Q: The target is a DUF4139 domain-containing protein from Mucilaginibacter: MKKYLFIALMLISRLCFSQPVDINTRPAFELKLFVSDSNFYKAAMPATSYVIQNKIIQIFPGEEIFIEADIVKDSLVNLKRVSAIVSKKKTLTISFTQISEGKAHKQMELRVSNPFSKNLEYSAQMNLMKQKRWVKTDVLPVRAGIQSFEFWPDVITTMALSDLYLKD

The starting antibody Fv, numbered sequentially along each chain, is: VH: QVQLQQPGAELVKPGASVKLSCKASGYISPNDTMNWVKQRPGQGLEWIGNVFPFEDYSNYNEKFKNKATLTVDTSSSTAYMQLSSLTSDDSAFYYCVRAYHYVFDYWGQGTLVTVSA VL: EIVMTQAAPSVPVTPGESVSISCRSSKSLVDFFGEIYLNWFLQRPGQSPQLLIYRNDNRASGVPDRFSGSGSETAFTLRTSRVEAEDVGVYYCMQYEGKPHTFGSGTKLELK

Predicted complex (target, then binder):
């Protein structure tokens, strides 16, 4: 009895000192993007949120993420990054990829799935490698129940999606 | 280098419709938009709406959604705006404008629409 | 809808003077990342509008460096440091933080 209690207390104390996993925080990483055959972009990225303030979705090249949302008056609210699709009727899948030919940049691709029965509208901003600034860009709505594809010729280091809204 | 070609003028009668064209030349990316802007003579500018060049999708200023219909013919790189039920209030210059990332950098020369009996 | 106000309908100028043109918005034009969604245009007599400044402080291609934009939140300024005769016309600000995109009423720069 006392032996097993002591072992259990030691195991509990090790669990108490472990940092909890925060699935909304991506760890620090090195972003590497092709530019041309002899050049690439490289930057050390700090740990950052997948969802900022429960309303802004941030995605880096090479990522595929799942975002659950609640619907209030056709607005997507309480955006939450999840590690797998559990509620498929309220979970968006978003992926962002660099498309290259060898080591030469060709385009960036954003894919957005819309699990809802209405068209999904959203605002998009992109951080341009050359300008090192955020710029707003036009995107098409994602048709109800469909996945959409958006392409840009720019080298884009980060995409931000916000103001997500359902419309007939 | 983008260039936008519009006819110079249209004379139309009240109650009729007119379809204005804007032919683009030069490189147009999928995320560009073709925007339409109204200017009455001697007055300011009003954004009417836009259309995507490779998709038949349009956004409208609510003020104009029952007046203007925006379309695109991708095979000819031509954007169109149809104005319906014309009145004297519709007499104006109408500009088409290419925007790349909301940078409204290329403007057509405008079409003067005159609504007169 | 975001209302854009240019309080001065005209500004008389002498060539070589520095002038400032003001524009105010009914709502902040600054996004979460600190970027400002404001453009400036010049419409010379008999011409279509021409882009001068985009994203508040970026000169468009071919625009002389005597033009600059500044401001934040709801108050914005276009400045030209040495007015030339070719600068005569109507200056418009435009916001694109939201749809519909809206323009100020314009400020006419006139020679004295």
């Amino acid at each position: 009895m006392k032996k097993y209690l002591f072992i259990a207390l030691m195991l509990i104390s090790r669990l108490c000192f472990s940092q909890p996993v925060d699935i909304n925080t991506r760890p620090a990483f090195e972003l590497k993007l092709f530019v041309s055959d002899s050049n690439f972009y490289k930057a050390a990225m700090p740990a950052t949120s997948y969802v900022i303030q429960n309303k802004i979705i941030q995605i880096f090249p090479g990522e595929e993420i799942f975002i659950e949302a609640d619907i209030v008056k056709d607005s997507l609210v309480n955006l939450k990054r999840v590690s797998a699709i559990v509620s498929k009727k309220k979970t968006l899948t978003i992926s962002f990829t660099q498309i290259s030919e060898g080591k030469a940049h060709k385009q960036m691709e954003l894919r957005v799935s819309n699990p809802f029965s209405k068209n999904l509208e959203y605002s998009a901003q992109m951080n341009l490698m050359k300008q090192k600034r955020w710029v707003k860009t036009d995107v098409l709505p994602v048709r109800a129940g469909i996945q959409s594809f958006e392409f840009w010729p720019d080298v884009i280091t980060t995409m931000a999606l916000s103001d997500l809204y359902l419309k007939d | 280098q983008v260039q936008l070609q519009q006819p110079g003028a249209e004379l139309v009668k009240p109650g009729a419709s007119v379809k204005l064209s804007c032919k683009a030349s030069g490189y147009i990316s999928p995320n560009d938009t073709m925007n339409w802007v109204k200017q009455r003579p001697g007055q300011g500018l009003e954004w009417i709406g836009n259309v995507f060049p490779f998709e038949d999708y349009s956004n409208y200023n609510e003020k104009f959604k029952n007046k203007a219909t925006l379309t695109v013919d991708t095979s000819s790189s031509t954007a169109y705006m149809q104005l319906s039920s014309l009145t004297s209030d519709d007499s104006a210059f109408y500009y088409c404008v290419r925007a790349y990332h909301y940078v409204f950098d290329y403007w057509g020369q405008g079409t003067l629409v005159t609504v007169s009996a | 809808e975001i209302v854009m106000t240019q309080a001065a309908p005209s500004v008389p100028v002498t060539p070589g003077e520095s002038v400032s043109i003001s524009c105010r918005s009914s709502k902040s034009l600054v996004d979460f990342f600190g970027e400002i969604y404001l453009n400036w245009f010049l419409q010379r007599p008999g011409q279509s509008p021409q882009l001068l400044i985009y994203r508040n402080d970026n000169r468009a291609s071919g625009v002389p460096d005597r033009f600059s934009g500044s401001g934040s939140e709801t108050a914005f300024t276009l400045r030209t440091s040495r007015v030339e005769a070719e600068d005569v016309g109507v200056y418009y600000c435009m916001q694109y933080e939201g749809k519909p995109h809206t323009f100020g009423s314009g400020t006419k720069l006139e020679l004295k």

A: All structures and outcomes here are a model's predictions, plausible but unverified by measurement.

Q: The first round pairs heavy-chain Tyr57Asn, against target Leu140 and Pro141, with light-chain Tyr96Leu, against target Lys136. Do they leave predicted affinity intact?

A: Yes, it is intact, and the start remains the baseline. Asn57 keeps both contacts, while Leu96 only grazes Lys136. Neither tyrosine seems essential.

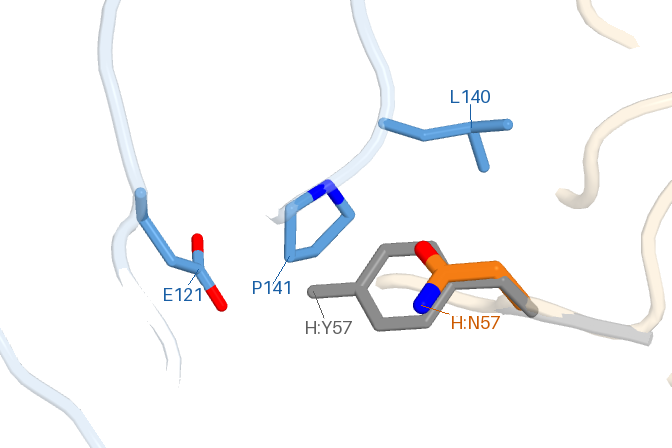
Heavy-chain Tyr57Asn near target Glu121, Leu140 and Pro141, with the old side chain gray, the new one orange and target residues blue. Dashes in these pictures mark polar contacts in a single prediction; the text counts only contacts that most of the models share.

Q: Light-chain Phe32 rests on target Ile52 and Ile56. Is the binder improved by Phe32Val?

A: It appears not; predicted binding worsens. Valine reaches only Ile56, probably being too short to span this hydrophobic pair.

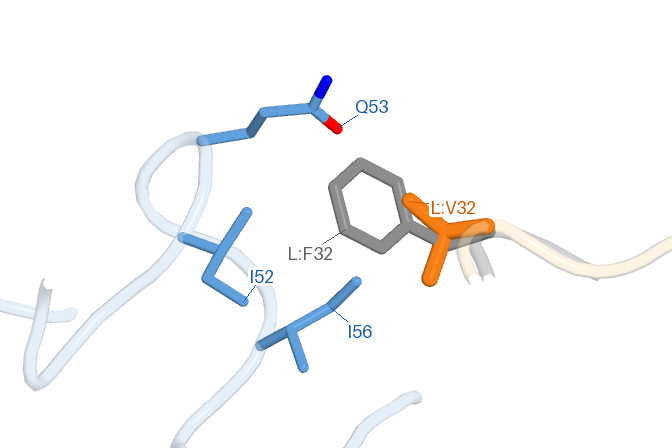
Light-chain Phe32Val near target Ile52, Gln53 and Ile56.

Q: Is binding enhanced by light-chain Phe32Leu, facing the same isoleucines?

A: No, it is predicted to diminish. Leucine also loses target Ile52, suggesting that the ring's reach matters as well as its hydrophobicity.

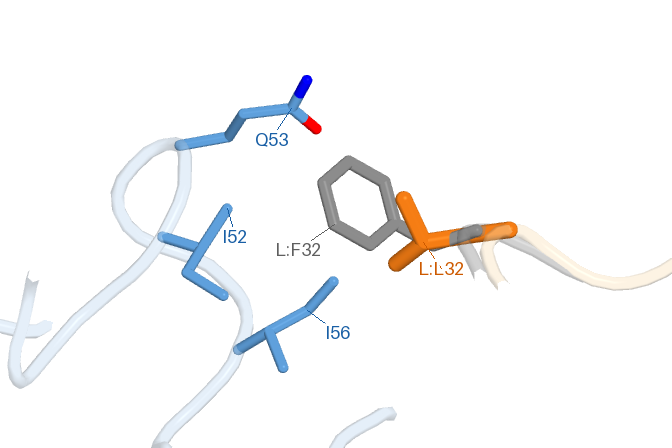
Light-chain Phe32Leu near target Ile52, Gln53 and Ile56.

Q: Heavy-chain Phe52 covers target Asp138 through Leu140, and heavy-chain Tyr102 lies along target Lys136 through Asp138. Do Phe52His and Tyr102Pro undermine the baseline?

A: Yes, severely in the prediction. No reliable bound arrangement emerges, so contacts cannot explain it. Proline may distort CDR-H3, but either mutation could be responsible.

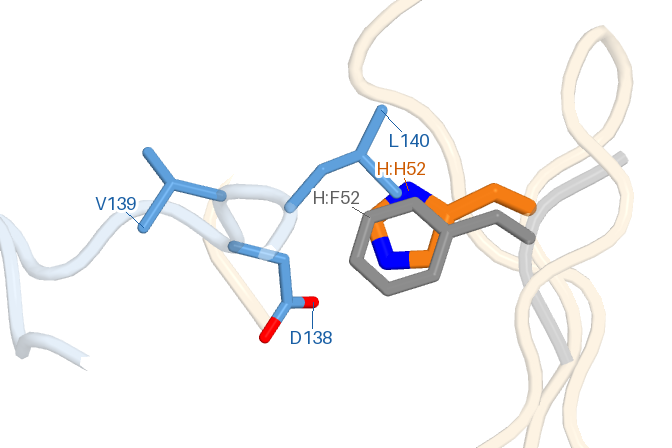
Heavy-chain Phe52His near target Asp138, Val139 and Leu140.

Q: Light-chain Asp31 hydrogen-bonds to target Gln125. Is the Asp31Tyr variant predicted to bind more strongly?

A: No, it appears comparable. Tyrosine leans on Gln125 and bonds to target Ser162 and Asp163. Meanwhile, heavy-chain Asn31 trades its original hydrogen bonds for a bond to the target's Phe151 backbone, perhaps offsetting the gain.

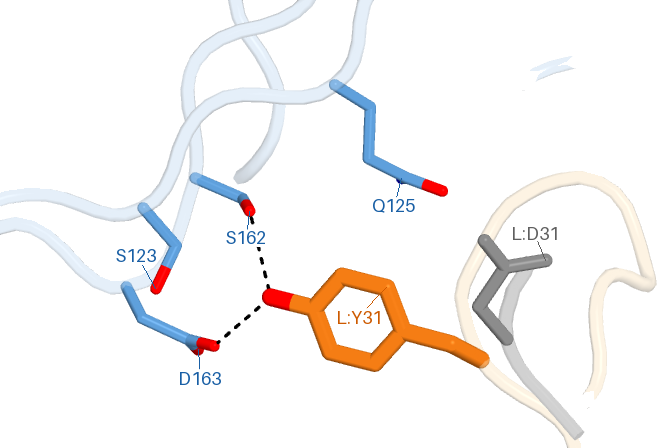
Light-chain Asp31Tyr near target Gln125, Ser162 and Asp163.

Q: Heavy-chain Thr33 touches target Asp138, while light-chain Arg55 bonds to target Gln131 and touches Val135. Do Thr33Asn and Arg55Lys leave affinity intact?

A: No, predicted affinity drops. Asn33 bonds to Asp138 and Lys55 to the target's Trp134 backbone, but the arginine's contacts vanish. Lys55 also sits near target Arg133, where repulsion may contribute.

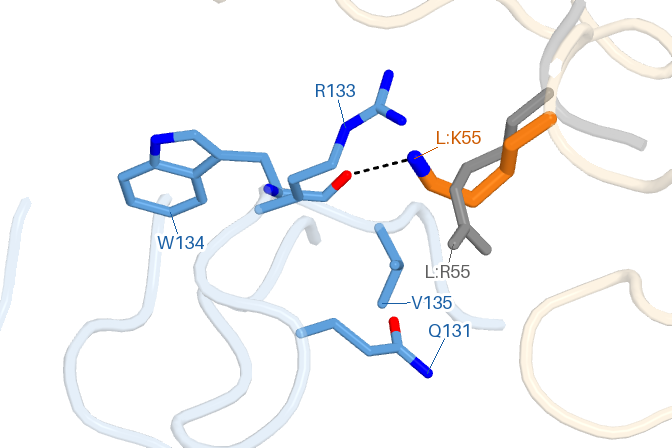
Light-chain Arg55Lys near target Gln131, Arg133, Trp134 and Val135.

Q: Heavy-chain His101 touches target Met126 and Val135 and bonds to Thr137; its neighbour Tyr102 bonds to target Asp138. Is the binder improved by His101Asn with Tyr102Phe?

A: It appears so in the model, and this becomes the baseline. Asn101 keeps the Thr137 bond and nestles against Val135 and Thr137. Phe102 still covers Lys136 through Asp138 without the hydrogen bond, and heavy-chain Tyr100 gains contact with target Trp152. The loop may fit better, though neither mutation can be credited alone.

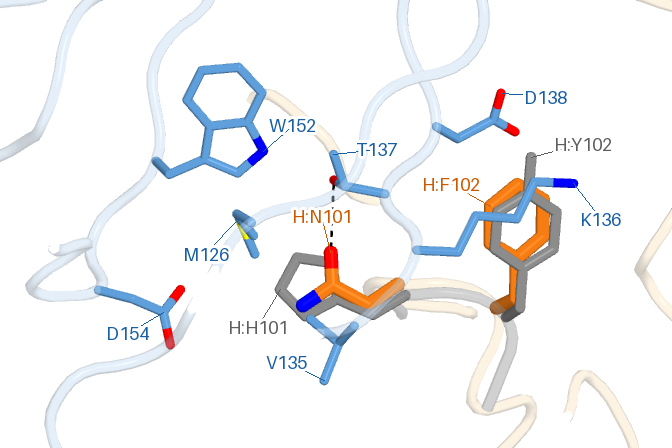
Heavy-chain His101Asn and Tyr102Phe near target Met126, Val135 through Asp138, and Trp152.

Q: Heavy-chain Pro30 just brushes target Phe151. Is binding enhanced by Pro30His?

A: No, predicted binding is essentially unaltered. Histidine meets Phe151 more fully, apparently to little benefit.

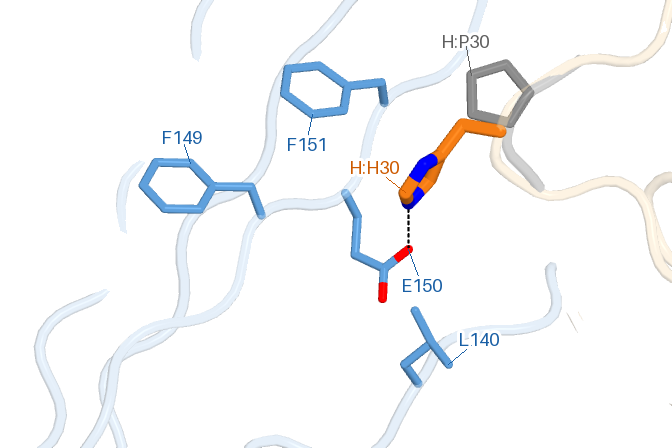
Heavy-chain Pro30His near target Phe149, Glu150 and Phe151.

Q: Light-chain Val30 makes no lasting contact with the target. Does Val30Leu undermine the baseline?

A: No, it is predicted to keep pace. Leucine does not engage the target either, which probably explains the tolerance.

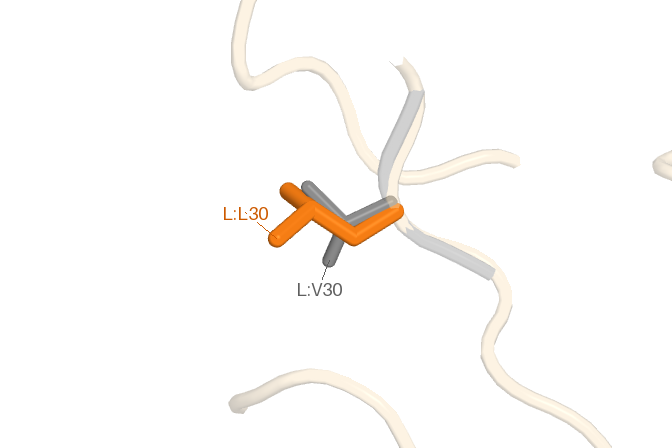
Light-chain Val30Leu, with no target residue close enough to show.

Q: Heavy-chain Tyr100 lies on target Trp152, Pro153 and Asp154, bonding to the aspartate, and light-chain Tyr96 contacts target Lys136. Is Tyr100Arg with Tyr96His predicted to bind more strongly?

A: No, it is expected to bind more weakly. Arg100 finds no stable partner, and His96 scarcely reaches Lys136. Since leucine is tolerated at light-chain 96 in the first round, losing Tyr100 is the likelier cause.

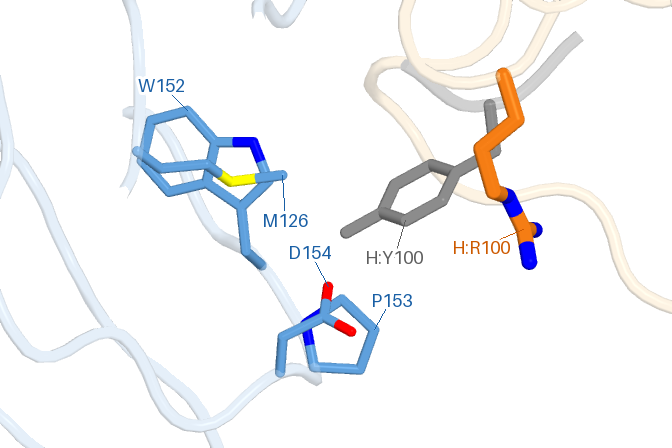
Heavy-chain Tyr100Arg near target Trp152, Pro153 and Asp154.

Q: Light-chain Phe33 sits against target Gln125, Trp134 and Ala160, and light-chain Asp57 forms a salt bridge with target Arg133. Do Phe33Glu and Asp57Gln leave affinity intact?

A: No, predicted affinity drops sharply, and the antibody cannot be placed reliably. Putting a charge on a largely nonpolar patch while removing a salt bridge is a plausible cause.

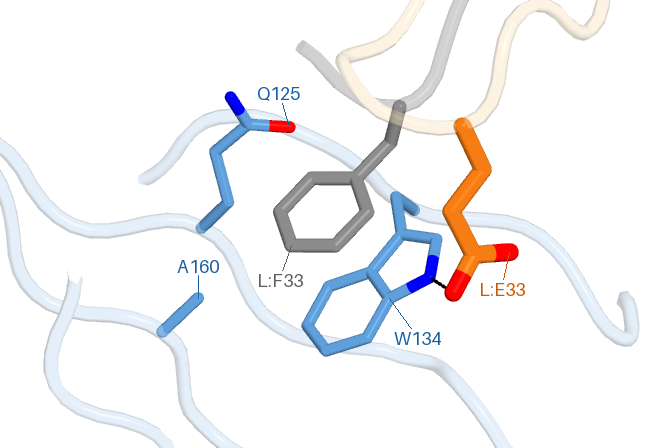
Light-chain Phe33Glu near target Gln125, Trp134 and Ala160.

Q: Is the binder improved by light-chain Phe33Leu, on that same patch, with heavy-chain Asn101Tyr, where asparagine contacts target Val135 and Thr137?

A: It appears not; predicted binding worsens greatly. Tyr101 reaches more of the target, including Met126, Leu128 and Trp152, but bonds to Asp154 instead of Thr137. Leu33 loses target Ala160, and light-chain Arg55 approaches the like-charged target Arg133. The bulky tyrosine may shift the fit while leucine underfills its patch.

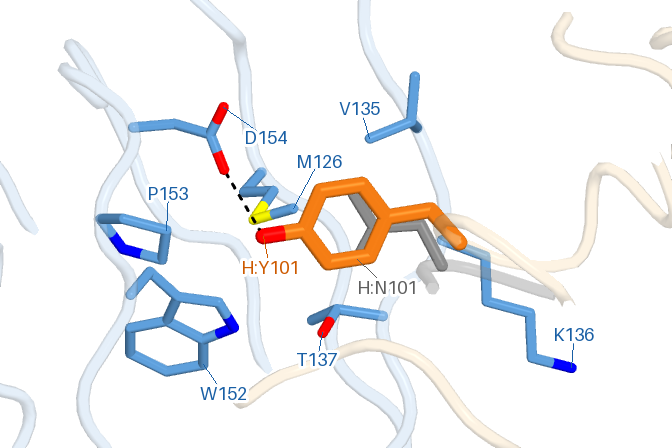
Heavy-chain Asn101Tyr near target Met126, Val135, Thr137, Trp152 and Asp154.

Q: Heavy-chain Phe102 covers target Lys136 through Asp138. Is binding enhanced by Phe102His?

A: No, computed binding is essentially unaltered. Histidine touches only Lys136, and light-chain Lys99 loses its salt bridge to Asp138. The contacts do not explain why this costs so little.

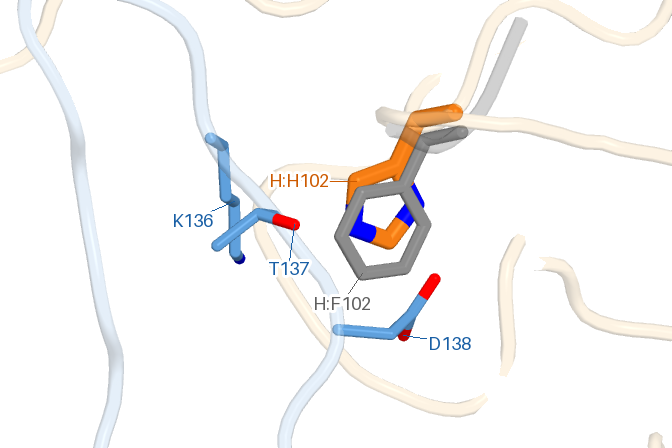
Heavy-chain Phe102His near target Lys136, Thr137 and Asp138.

Q: Light-chain Tyr37 bonds to target Gln125 and touches Lys136, while light-chain Phe33 covers target Gln125, Trp134 and Ala160. Do Phe33Leu and Tyr37Leu undermine the baseline?

A: Yes, they are predicted to. Leu33 again misses Ala160, Leu37 cannot make the hydrogen bond, and light-chain Phe32 slips off target Ile52. CDR-L1 probably fits more loosely.

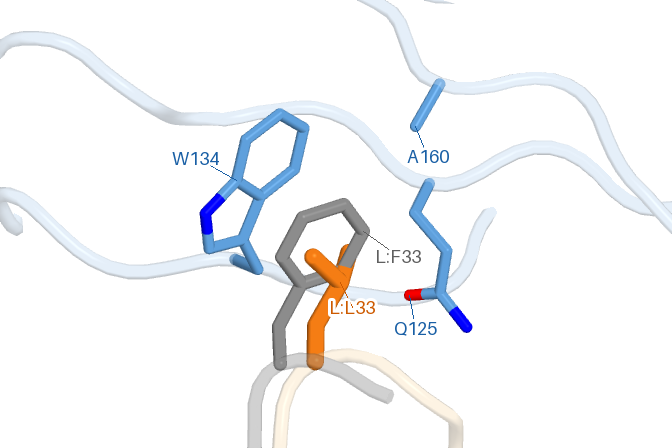
Light-chain Phe33Leu near target Gln125, Trp134 and Ala160.

Q: Heavy-chain Glu55 touches target Leu140. Is the Glu55Tyr variant predicted to bind more strongly?

A: Yes, it appears to, and it becomes the baseline. Tyrosine keeps Leu140, adds contact with target Glu150 and bonds to the Phe151 backbone, although light-chain Asp31 loses its bond to target Gln125. The new contacts likely help, as may removing a negative charge near Glu150.

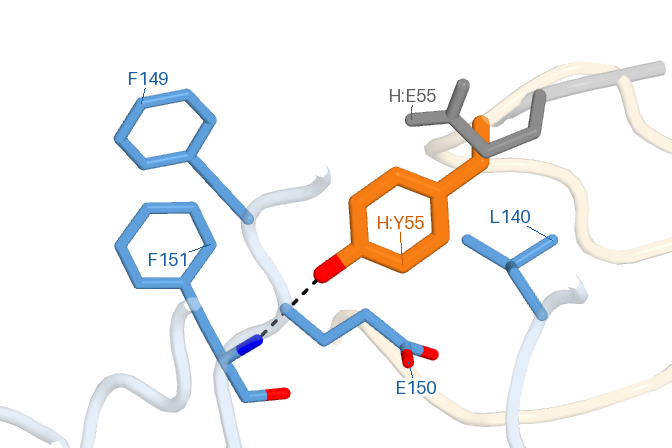
Heavy-chain Glu55Tyr near target Leu140, Glu150 and Phe151.

Q: Light-chain Glu35 forms a salt bridge with target Arg133 and touches Trp134. Does Glu35Trp leave affinity intact?

A: No, predicted affinity falls steeply. Tryptophan retains the Trp134 contact but cannot form the salt bridge, suggesting that this charge pair matters greatly.

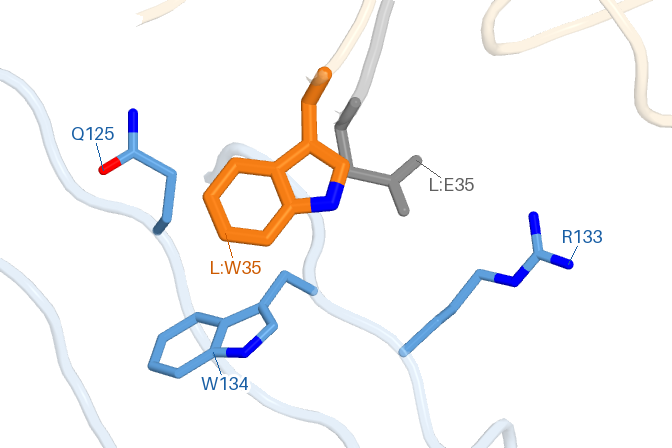
Light-chain Glu35Trp near target Gln125, Arg133 and Trp134.

Q: Is the binder improved by heavy-chain Phe102Asp, along target Lys136 through Asp138, with light-chain Phe33Met, against target Gln125, Trp134 and Ala160?

A: It appears not; modelled binding is far worse. Asp102 loses the ring's contacts and brings a negative charge near Asp138, while Met33 keeps only Trp134. Repulsion and lost packing may both contribute.

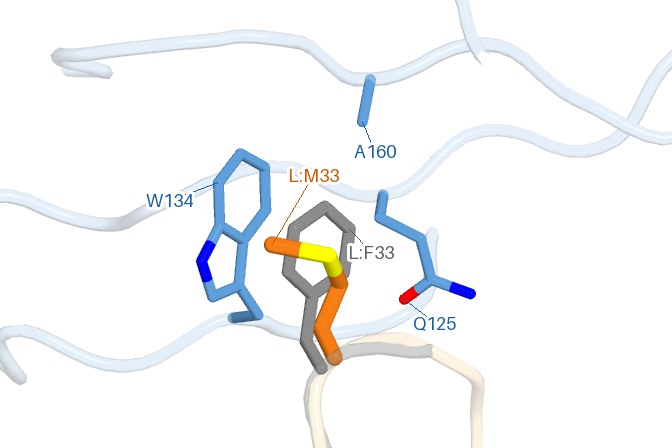
Light-chain Phe33Met near target Gln125, Trp134 and Ala160.

Q: Which design is best overall?

A: The one carrying heavy-chain Glu55Tyr, His101Asn and Tyr102Phe, with the light chain unchanged. It is predicted to bind far better than the start, through a confidently modelled interface: VH: QVQLQQPGAELVKPGASVKLSCKASGYISPNDTMNWVKQRPGQGLEWIGNVFPFYDYSNYNEKFKNKATLTVDTSSSTAYMQLSSLTSDDSAFYYCVRAYNFVFDYWGQGTLVTVSA VL: EIVMTQAAPSVPVTPGESVSISCRSSKSLVDFFGEIYLNWFLQRPGQSPQLLIYRNDNRASGVPDRFSGSGSETAFTLRTSRVEAEDVGVYYCMQYEGKPHTFGSGTKLELK

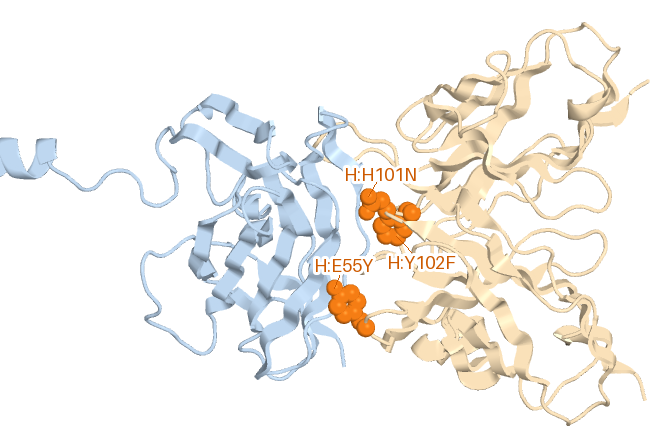
The final complex, with the target pale blue, the binder pale orange and the mutated side chains as orange spheres.

Q: What does this target want from a binder?

A: The predictions favor aromatic rings laid across its strands and loops, supported by well-placed polar groups. In the heavy chain, that means Phe52 over target Asp138 through Leu140, Tyr55 reaching target Glu150 and the Phe151 backbone, and Tyr100 on target Trp152 through Asp154. They also favor a compact heavy-chain Asn101 bonding to target Thr137, beside a ring at 102, where phenylalanine and histidine fare similarly.

In the light chain, they favor Phe32 spanning target Ile52 and Ile56, Phe33 on target Gln125, Trp134 and Ala160, Tyr37 bonding to Gln125, and an acidic Glu35 facing target Arg133. The evidence for heavy-chain 52, 100 and 101 and light-chain 33 and 37 comes only from paired mutations.

They disfavor replacing those light-chain rings with aliphatic side chains or breaking the Glu35 salt bridge. Less certainly, they disfavor proline at heavy-chain 102, bulk at heavy-chain 101, and like charges near target Arg133 or Asp138. Extra contacts alone do not ensure a predicted gain.